# Fitting a helical minibinder to a YdhG-like protein

The target is a YdhG-like domain-containing protein from Lacticaseibacillus: MGSLAEWYQRIPTPDDLTRVESLFANMQAQFPQLKLEFKWNQPMFTDHGTFIMGFNPSKKHLAVAIEPQTMTRFIPQIDKAGYDHSQIIRFPWHKPLDEQLIHDLIAYTIDQKKDATTFWQR

The starting design is a 93-residue minibinder: MKELKKKFNKMLDEALDNPDYLKDVLKAFQKGKGYDYFVKIASKNEYEGLMIILFGLYLEKVYKEKGKVTIEDLKEIFKKIKEIILKEIKENE

Predicted complex (target, then binder):
Amino acid sequence: MGSLAEWYQRIPTPDDLTRVESLFANMQAQFPQLKLEFKWNQPMFTDHGTFIMGFNPSKKHLAVAIEPQTMTRFIPQIDKAGYDHSQIIRFPWHKPLDEQLIHDLIAYTIDQKKDATTFWQR
Amino acid sequence: MKELKKKFNKMLDEALDNPDYLKDVLKAFQKGKGYDYFVKIASKNEYEGLMIILFGLYLEKVYKEKGKVTIEDLKEIFKKIKEIILKEIKENE
């Protein structure tokens, strides 16, 4: 149905797009094992075929989906950053994109799933 | 946006009000195919990927916590997915 190019067009402003493209490039550089896949009409990071992090924009925020165990571990840091969360984290475009938090979420999830053989964490 | 929200609400309400569908989803999950079955229903809207991810995440969380998934668990999962997606639709207009 869609493509990554079409997905990028859903991002509100050129500055927001630059931040997202920079985020993707930086995380792949920092975690060479990450694969950026376009699946189910959205980009996601995977590692050895397991889900790490998914991304969906809206007009007001970037929605980031992570494993429930990762969410639970990082609730204090997410709350300190002032981001709204449920089973997704909402990163408002009008606030700085906390790439260190995203890095730490990815790192923890990679470690937790290093021996995983299934897409979703069990 | 109003049309997309109406279409999405109708799809989820029909799933929640259909006990045979929920039983089929649960049966497919017990056979290791429940994810593929949900993907069929979730397809064809711009939120399909988020719906699919949320379903997988919540379902596996329930299974890890309880060792099984019941019809009541599926209903709660669909309600939580509905809440999250409707908020995303509202935030896109």

The site spans several of the target's strands and neighboring loops. The binder's helix 4 runs from the target's Trp40, across Phe51, to Pro68, Trp120 and Arg122. Helix 5 lies along a more polar stretch that includes the target's Ser58, His61 and Arg90.

Every structure here is predicted, and every effect is a model's assessment of the interface, not a measurement. Mutations are always in the binder, and each mutant is compared with the parent, meaning the best design so far.

## The Trp40 and His61 sides of the site

The first mutant combines Leu50Thr and Ile52Phe. In the parent, Leu50 only grazes the target's Gln42, Asn56 and Ile88, while Ile52 rests on its Trp40. The mutant ranks about level with the parent and is set aside. Thr50 hydrogen-bonds to the target's Gln42 and Asn56, and Phe52 stays on Trp40, but the backbone bond between binder Gly49 and Trp40 disappears. Gains and losses may simply cancel.

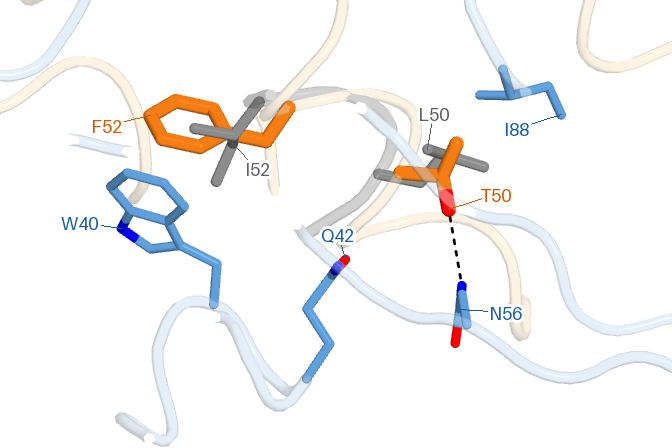
Leu50Thr and Ile52Phe beside the target's Trp40, Gln42 and Asn56, with old side chains in gray, new ones in orange and target residues in blue. Each close-up shows one of several predicted models, with close polar atoms joined by dashes; the text follows the consensus of the predictions, so the two can differ.

Glu91Gln removes the charge from a helix 5 residue that lies against the target's His61. By the model, binding is about as likely as before, so the parent stays. Gln91 makes the same contact, which suggests that touching this histidine does not require a negative charge.

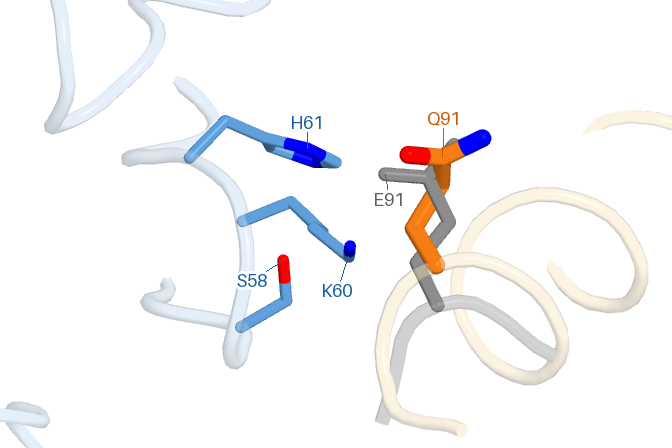
Glu91Gln near the target's Ser58, Lys60 and His61.

Next come Gly49Pro and Ile84Leu. Gly49 uses its backbone to hydrogen-bond with the target's Trp40 and Gln42, and Ile84 sits against the target's Ile88. Predicted stability hardly moves, and neither mutation is kept. Proline has no amide hydrogen to donate, and the Trp40 bond is lost, though new packing on the target's Asn41 and Gln42 may compensate. Leu84 makes only glancing contacts.

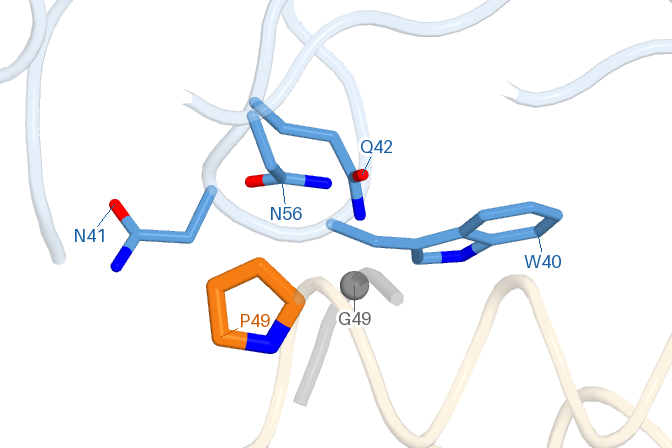
Gly49Pro with the target's Trp40, Asn41 and Gln42.

Asn45Asp and Glu48Gln alter the start of helix 4 and the loop leading into it. Both original residues just brush the target's Asn41, and Glu48 also skims Trp40. This pair is predicted to stabilize the complex, and the mutant becomes the parent.

Asp45 now has a backbone hydrogen bond with the target's Asn41, and Gln48 settles on Trp40, where a neutral amide may be more comfortable than a carboxylate. Farther away, binder Glu91 gains a salt bridge to the target's Lys60. The benefit cannot be assigned to either mutation alone.

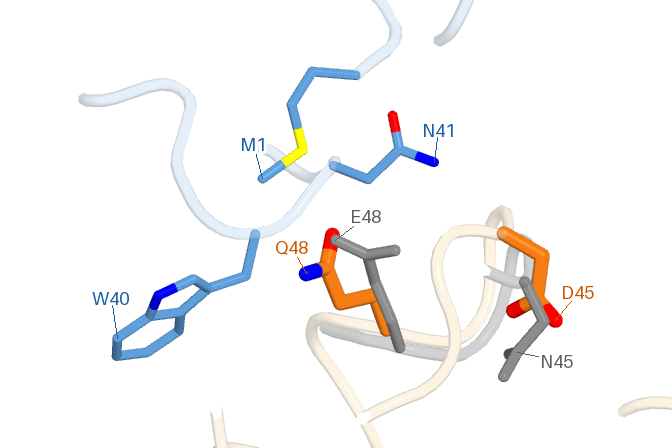
Asn45Asp and Glu48Gln next to the target's Trp40 and Asn41.

Leu54Asn is paired with Glu91His. Leu54 leans on the target's Gln87, while Glu91 touches His61 and holds that salt bridge to Lys60. The mutant is expected to bind about as strongly as the parent, which is retained. Asn54 still reaches Gln87, and His91 gives up the salt bridge but packs against Lys60 and hydrogen-bonds to His61. Both positions seem to accept other polar solutions.

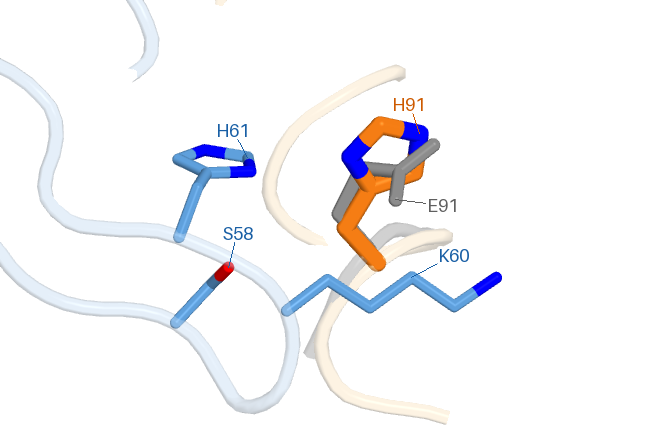
Glu91His beside the target's Lys60 and His61.

Ile84Glu puts an acid in place of the hydrophobic side chain that meets the target's Ile88. The ranking is essentially unchanged, so Ile84 remains. Glu84 finds different partners, a hydrogen bond to the target's Ser86 and a salt bridge to Arg90. Charged groups pay a price for leaving water, which may be why these attractive contacts bring no net gain.

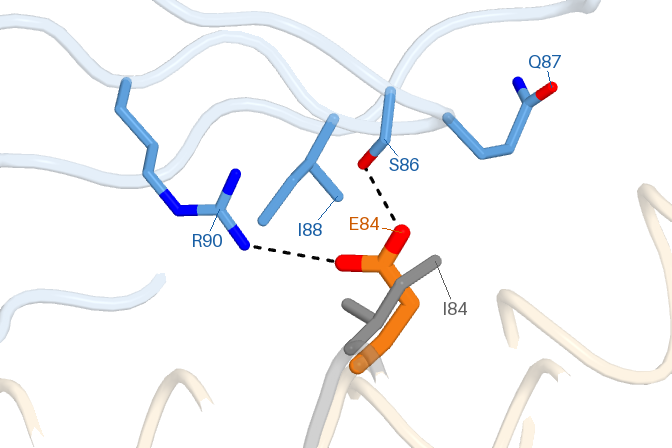
Ile84Glu among the target's Ser86, Ile88 and Arg90.

## Around Trp120, Phe51 and Ser58

Lys64Glu reverses a charge on helix 4, where the lysine makes only light contact with the target's Gln69 and Arg122. The model finds this mutant less likely to bind, and it is dropped. Glu64 hydrogen-bonds to Gln69 but forms no salt bridge with the arginine. The contacts do not explain the decline, though repulsion from the binder's own Glu60, one turn away, is a possibility.

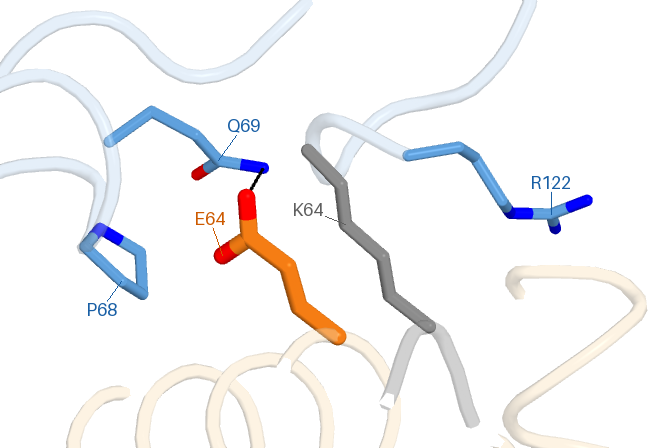
Lys64Glu near the target's Gln69 and Arg122.

Gly56Glu and Leu57Trp enlarge adjacent residues. Gly56 is scarcely in contact with the target's Trp120, whereas Leu57 nestles among its Phe51, Glu67, Pro68, Gln87 and Trp120. The result is expected to be a weaker binder and is not carried forward.

Glu56 reaches Trp120 and forms a salt bridge with the target's Arg122. However, Trp57 holds on to only Pro68 and Gln87, and binder Glu60 comes off Trp120. The indole may be too large for the leucine's space, although Glu56 could share the blame.

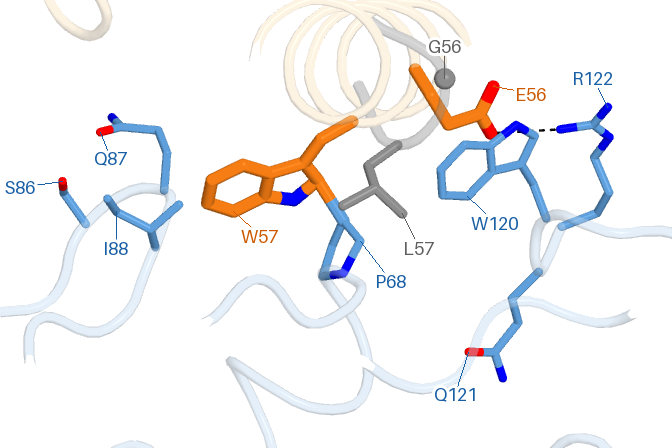
Gly56Glu and Leu57Trp with the target's Pro68, Gln87, Trp120 and Arg122.

At the end of helix 5, Asn92Tyr replaces a residue that lies on the target's Ser58 and hydrogen-bonds to the backbone of Lys59. It ranks worse, and Asn92 stays. The tyrosine keeps Ser58 and extends to the target's Arg10, but the Lys59 bond goes, as does binder Glu91's salt bridge. A large ring probably fits poorly against this loop.

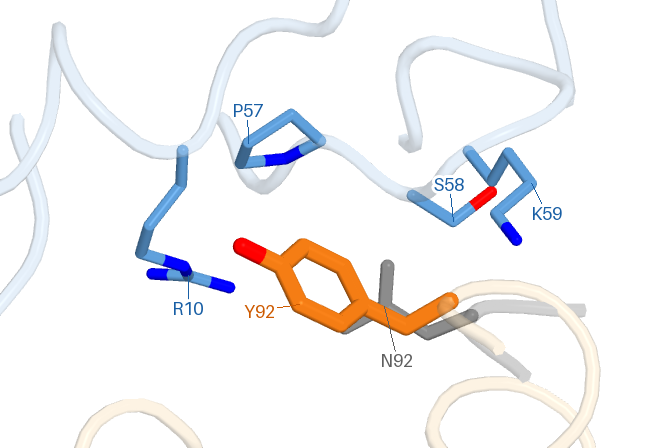
Asn92Tyr near the target's Arg10, Ser58 and Lys59.

Ile53Leu arrives together with Glu91Arg. Ile53 packs into the aromatic group formed by the target's Trp40, Phe51 and Trp120, and Glu91 sits by its Lys60 and His61. The mutant is far less likely to bind, by the model, and is discarded.

No reliable binding arrangement emerges, so there are no new contacts to read. Leucine's different branching might disturb the aromatic packing, or arginine might be repelled by Lys60. This mutant cannot separate the two.

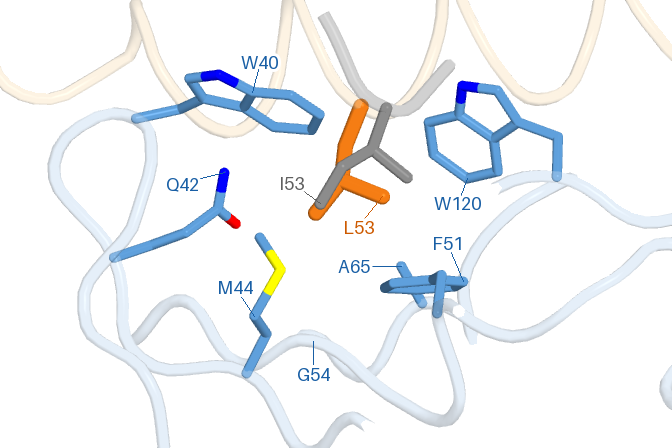
Ile53Leu with the target's Trp40, Phe51 and Trp120.

Ile53Gln changes that same aromatic-facing isoleucine on its own. It is predicted to destabilize the complex, so the parent stands. Gln53 still touches the target's Trp40, Phe51 and Trp120, and even adds a hydrogen bond to Gln42, while binder Leu50 loses its backbone bond to that residue. Burying a polar amide among these rings likely costs more than the new bond repays.

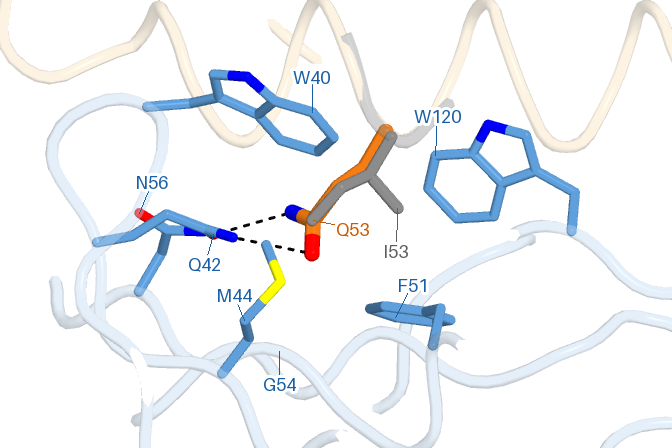
Ile53Gln among the target's Trp40, Gln42, Phe51 and Trp120.

One turn along, Leu57Arg introduces a charge where leucine contacts the target's Phe51, Glu67, Pro68, Gln87 and Trp120. A much weaker binder is expected, and Leu57 is retained. Arg57 hydrogen-bonds to the backbone of the target's Ile66, but of the old partners only Pro68 remains. Binder Asp45 and Gly49 also lose their bonds near Trp40, suggesting that a poor fit here unsettles the whole helix.

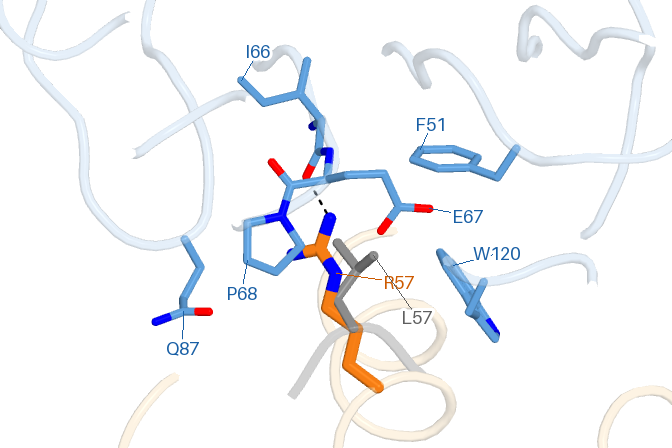
Leu57Arg beside the target's Phe51, Ile66, Pro68 and Trp120.

Glu60Asp is combined with Asn92His. Glu60 lies across the target's Trp120 and forms a salt bridge with Arg122, while Asn92 engages the target's Ser58 and Lys59. This mutant ranks far below the parent and is left behind.

Asp60 keeps Trp120 but loses the salt bridge, plausibly because it is one carbon shorter. His92 only skims its partners, and binder Glu91 loses its salt bridge to the target's Lys60. Either mutation, or both, could be responsible.

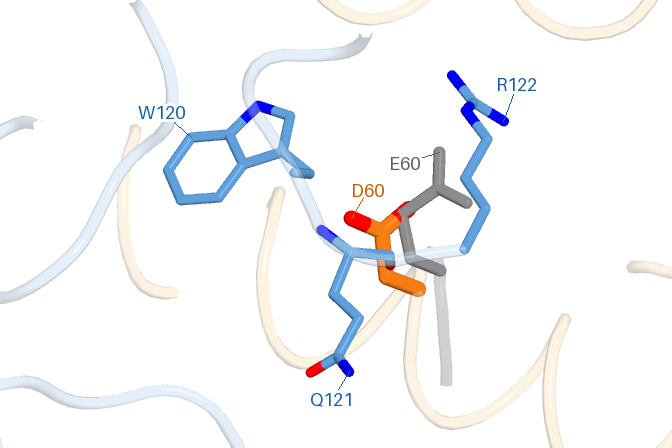
Glu60Asp with the target's Trp120 and Arg122.

## The rim at Gln87, Lys60 and Arg90

Tyr58Leu swaps an aromatic ring that rests on the target's Gln87 for a smaller aliphatic group. By the model, the mutant is more likely to bind, and it takes over as parent. Leu58 touches the same glutamine, and binder Lys64 picks up contact with the target's Gln69. These small changes do not clearly explain the gain. Leucine may fit more easily, or its strong helical preference may steady helix 4.

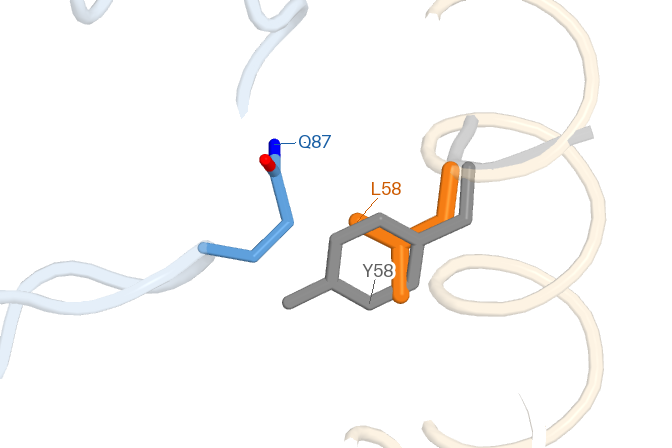
Tyr58Leu against the target's Gln87.

Phe29His and Glu91Asp are tried together. Phe29, in helix 2, has no consistent contact with the target, and Glu91 meets the target's Lys60 and His61. The pair ranks better, and both mutations are carried forward.

Asp91 preserves the salt bridge, packs on both Lys60 and His61, and adds a backbone-to-backbone hydrogen bond with the target's Lys59. The shorter acid may let the helix end sit closer. His29 stays clear of the target, but an effect through the binder's fold cannot be excluded.

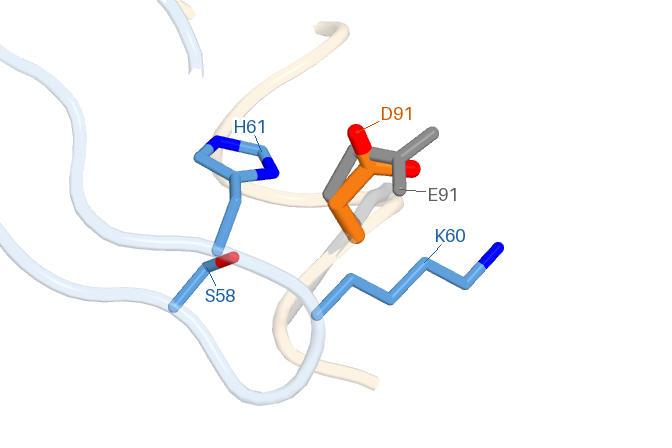
Glu91Asp beside the target's Lys60 and His61.

Ile52Val and Asn92Ser each trim a side chain. Ile52 touches the target's Trp40, and Asn92 contacts its Ser58 and the Lys59 backbone. The model predicts much the same stability, and the parent is kept. Val52 still meets Trp40, while Ser92 stays on Ser58 without the Lys59 bond. That bond therefore looks dispensable, and bulk seems the likelier problem with tyrosine and histidine at position 92.

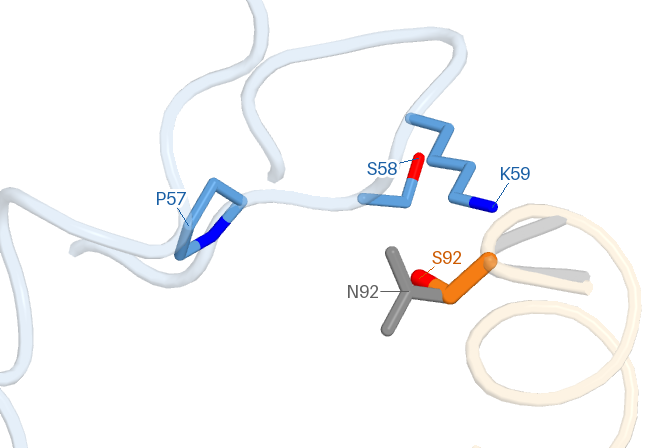
Asn92Ser near the target's Ser58 and Lys59.

Asp45Ile and Glu88Leu turn two acids hydrophobic. Asp45 has a backbone hydrogen bond with the target's Asn41. Glu88 hydrogen-bonds to the target's His61, packs on Ile88 and forms a salt bridge with Arg90. The mutant is expected to bind more weakly and is not adopted.

Ile45 makes no lasting contact, Leu88 touches only the target's Ala63, and binder Gln48 lets go of Trp40 and Asn41. Polar contacts vanish at both ends of the interface, and either loss might account for the decline.

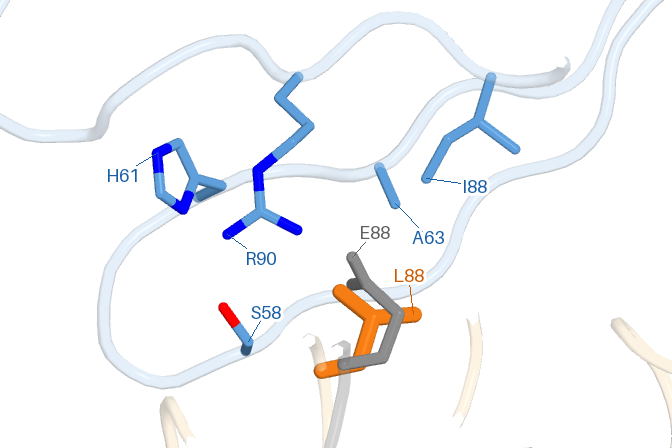
Glu88Leu among the target's His61, Ala63, Ile88 and Arg90.

## The assembled interface

The best design carries Phe29His, Asn45Asp, Glu48Gln, Tyr58Leu and Glu91Asp. It ranks far better than the starting design, and the model is confident in its interface.

Its sequence is: MKELKKKFNKMLDEALDNPDYLKDVLKAHQKGKGYDYFVKIASKDEYQGLMIILFGLLLEKVYKEKGKVTIEDLKEIFKKIKEIILKEIKDNE

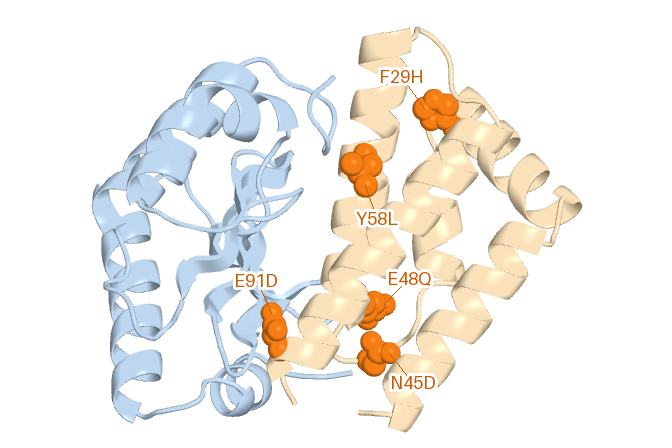
The whole final complex, with the target in pale blue, the binder in pale orange and side chains that differ from the start as orange spheres.

## What this target wants

The predictions favor medium-sized aliphatic side chains at the center of helix 4. Binder Ile53 fits among the target's Trp40, Phe51 and Trp120, with Leu57 against Phe51, Pro68 and Trp120. A polar residue at 53 or a charged one at 57 is disfavored even when it adds a hydrogen bond, and extra bulk at 56 and 57 looks risky. At 58, leucine is preferred to tyrosine.

Around this core, the model favors polar residues of suitable length: binder Glu60 reaching the target's Arg122, Glu88 meeting His61 and Arg90, Asp91 by Lys60, and Asp45 with Gln48 at the Trp40–Asn41 loop. Support for each comes from paired mutations, so individual contributions remain uncertain.

Binder positions 50, 52, 54 and 84 appear more forgiving, and 91 accepts neutral polar residues. The predictions argue for keeping 92 small, avoiding glutamate at 64 and being wary of a positive charge at 91.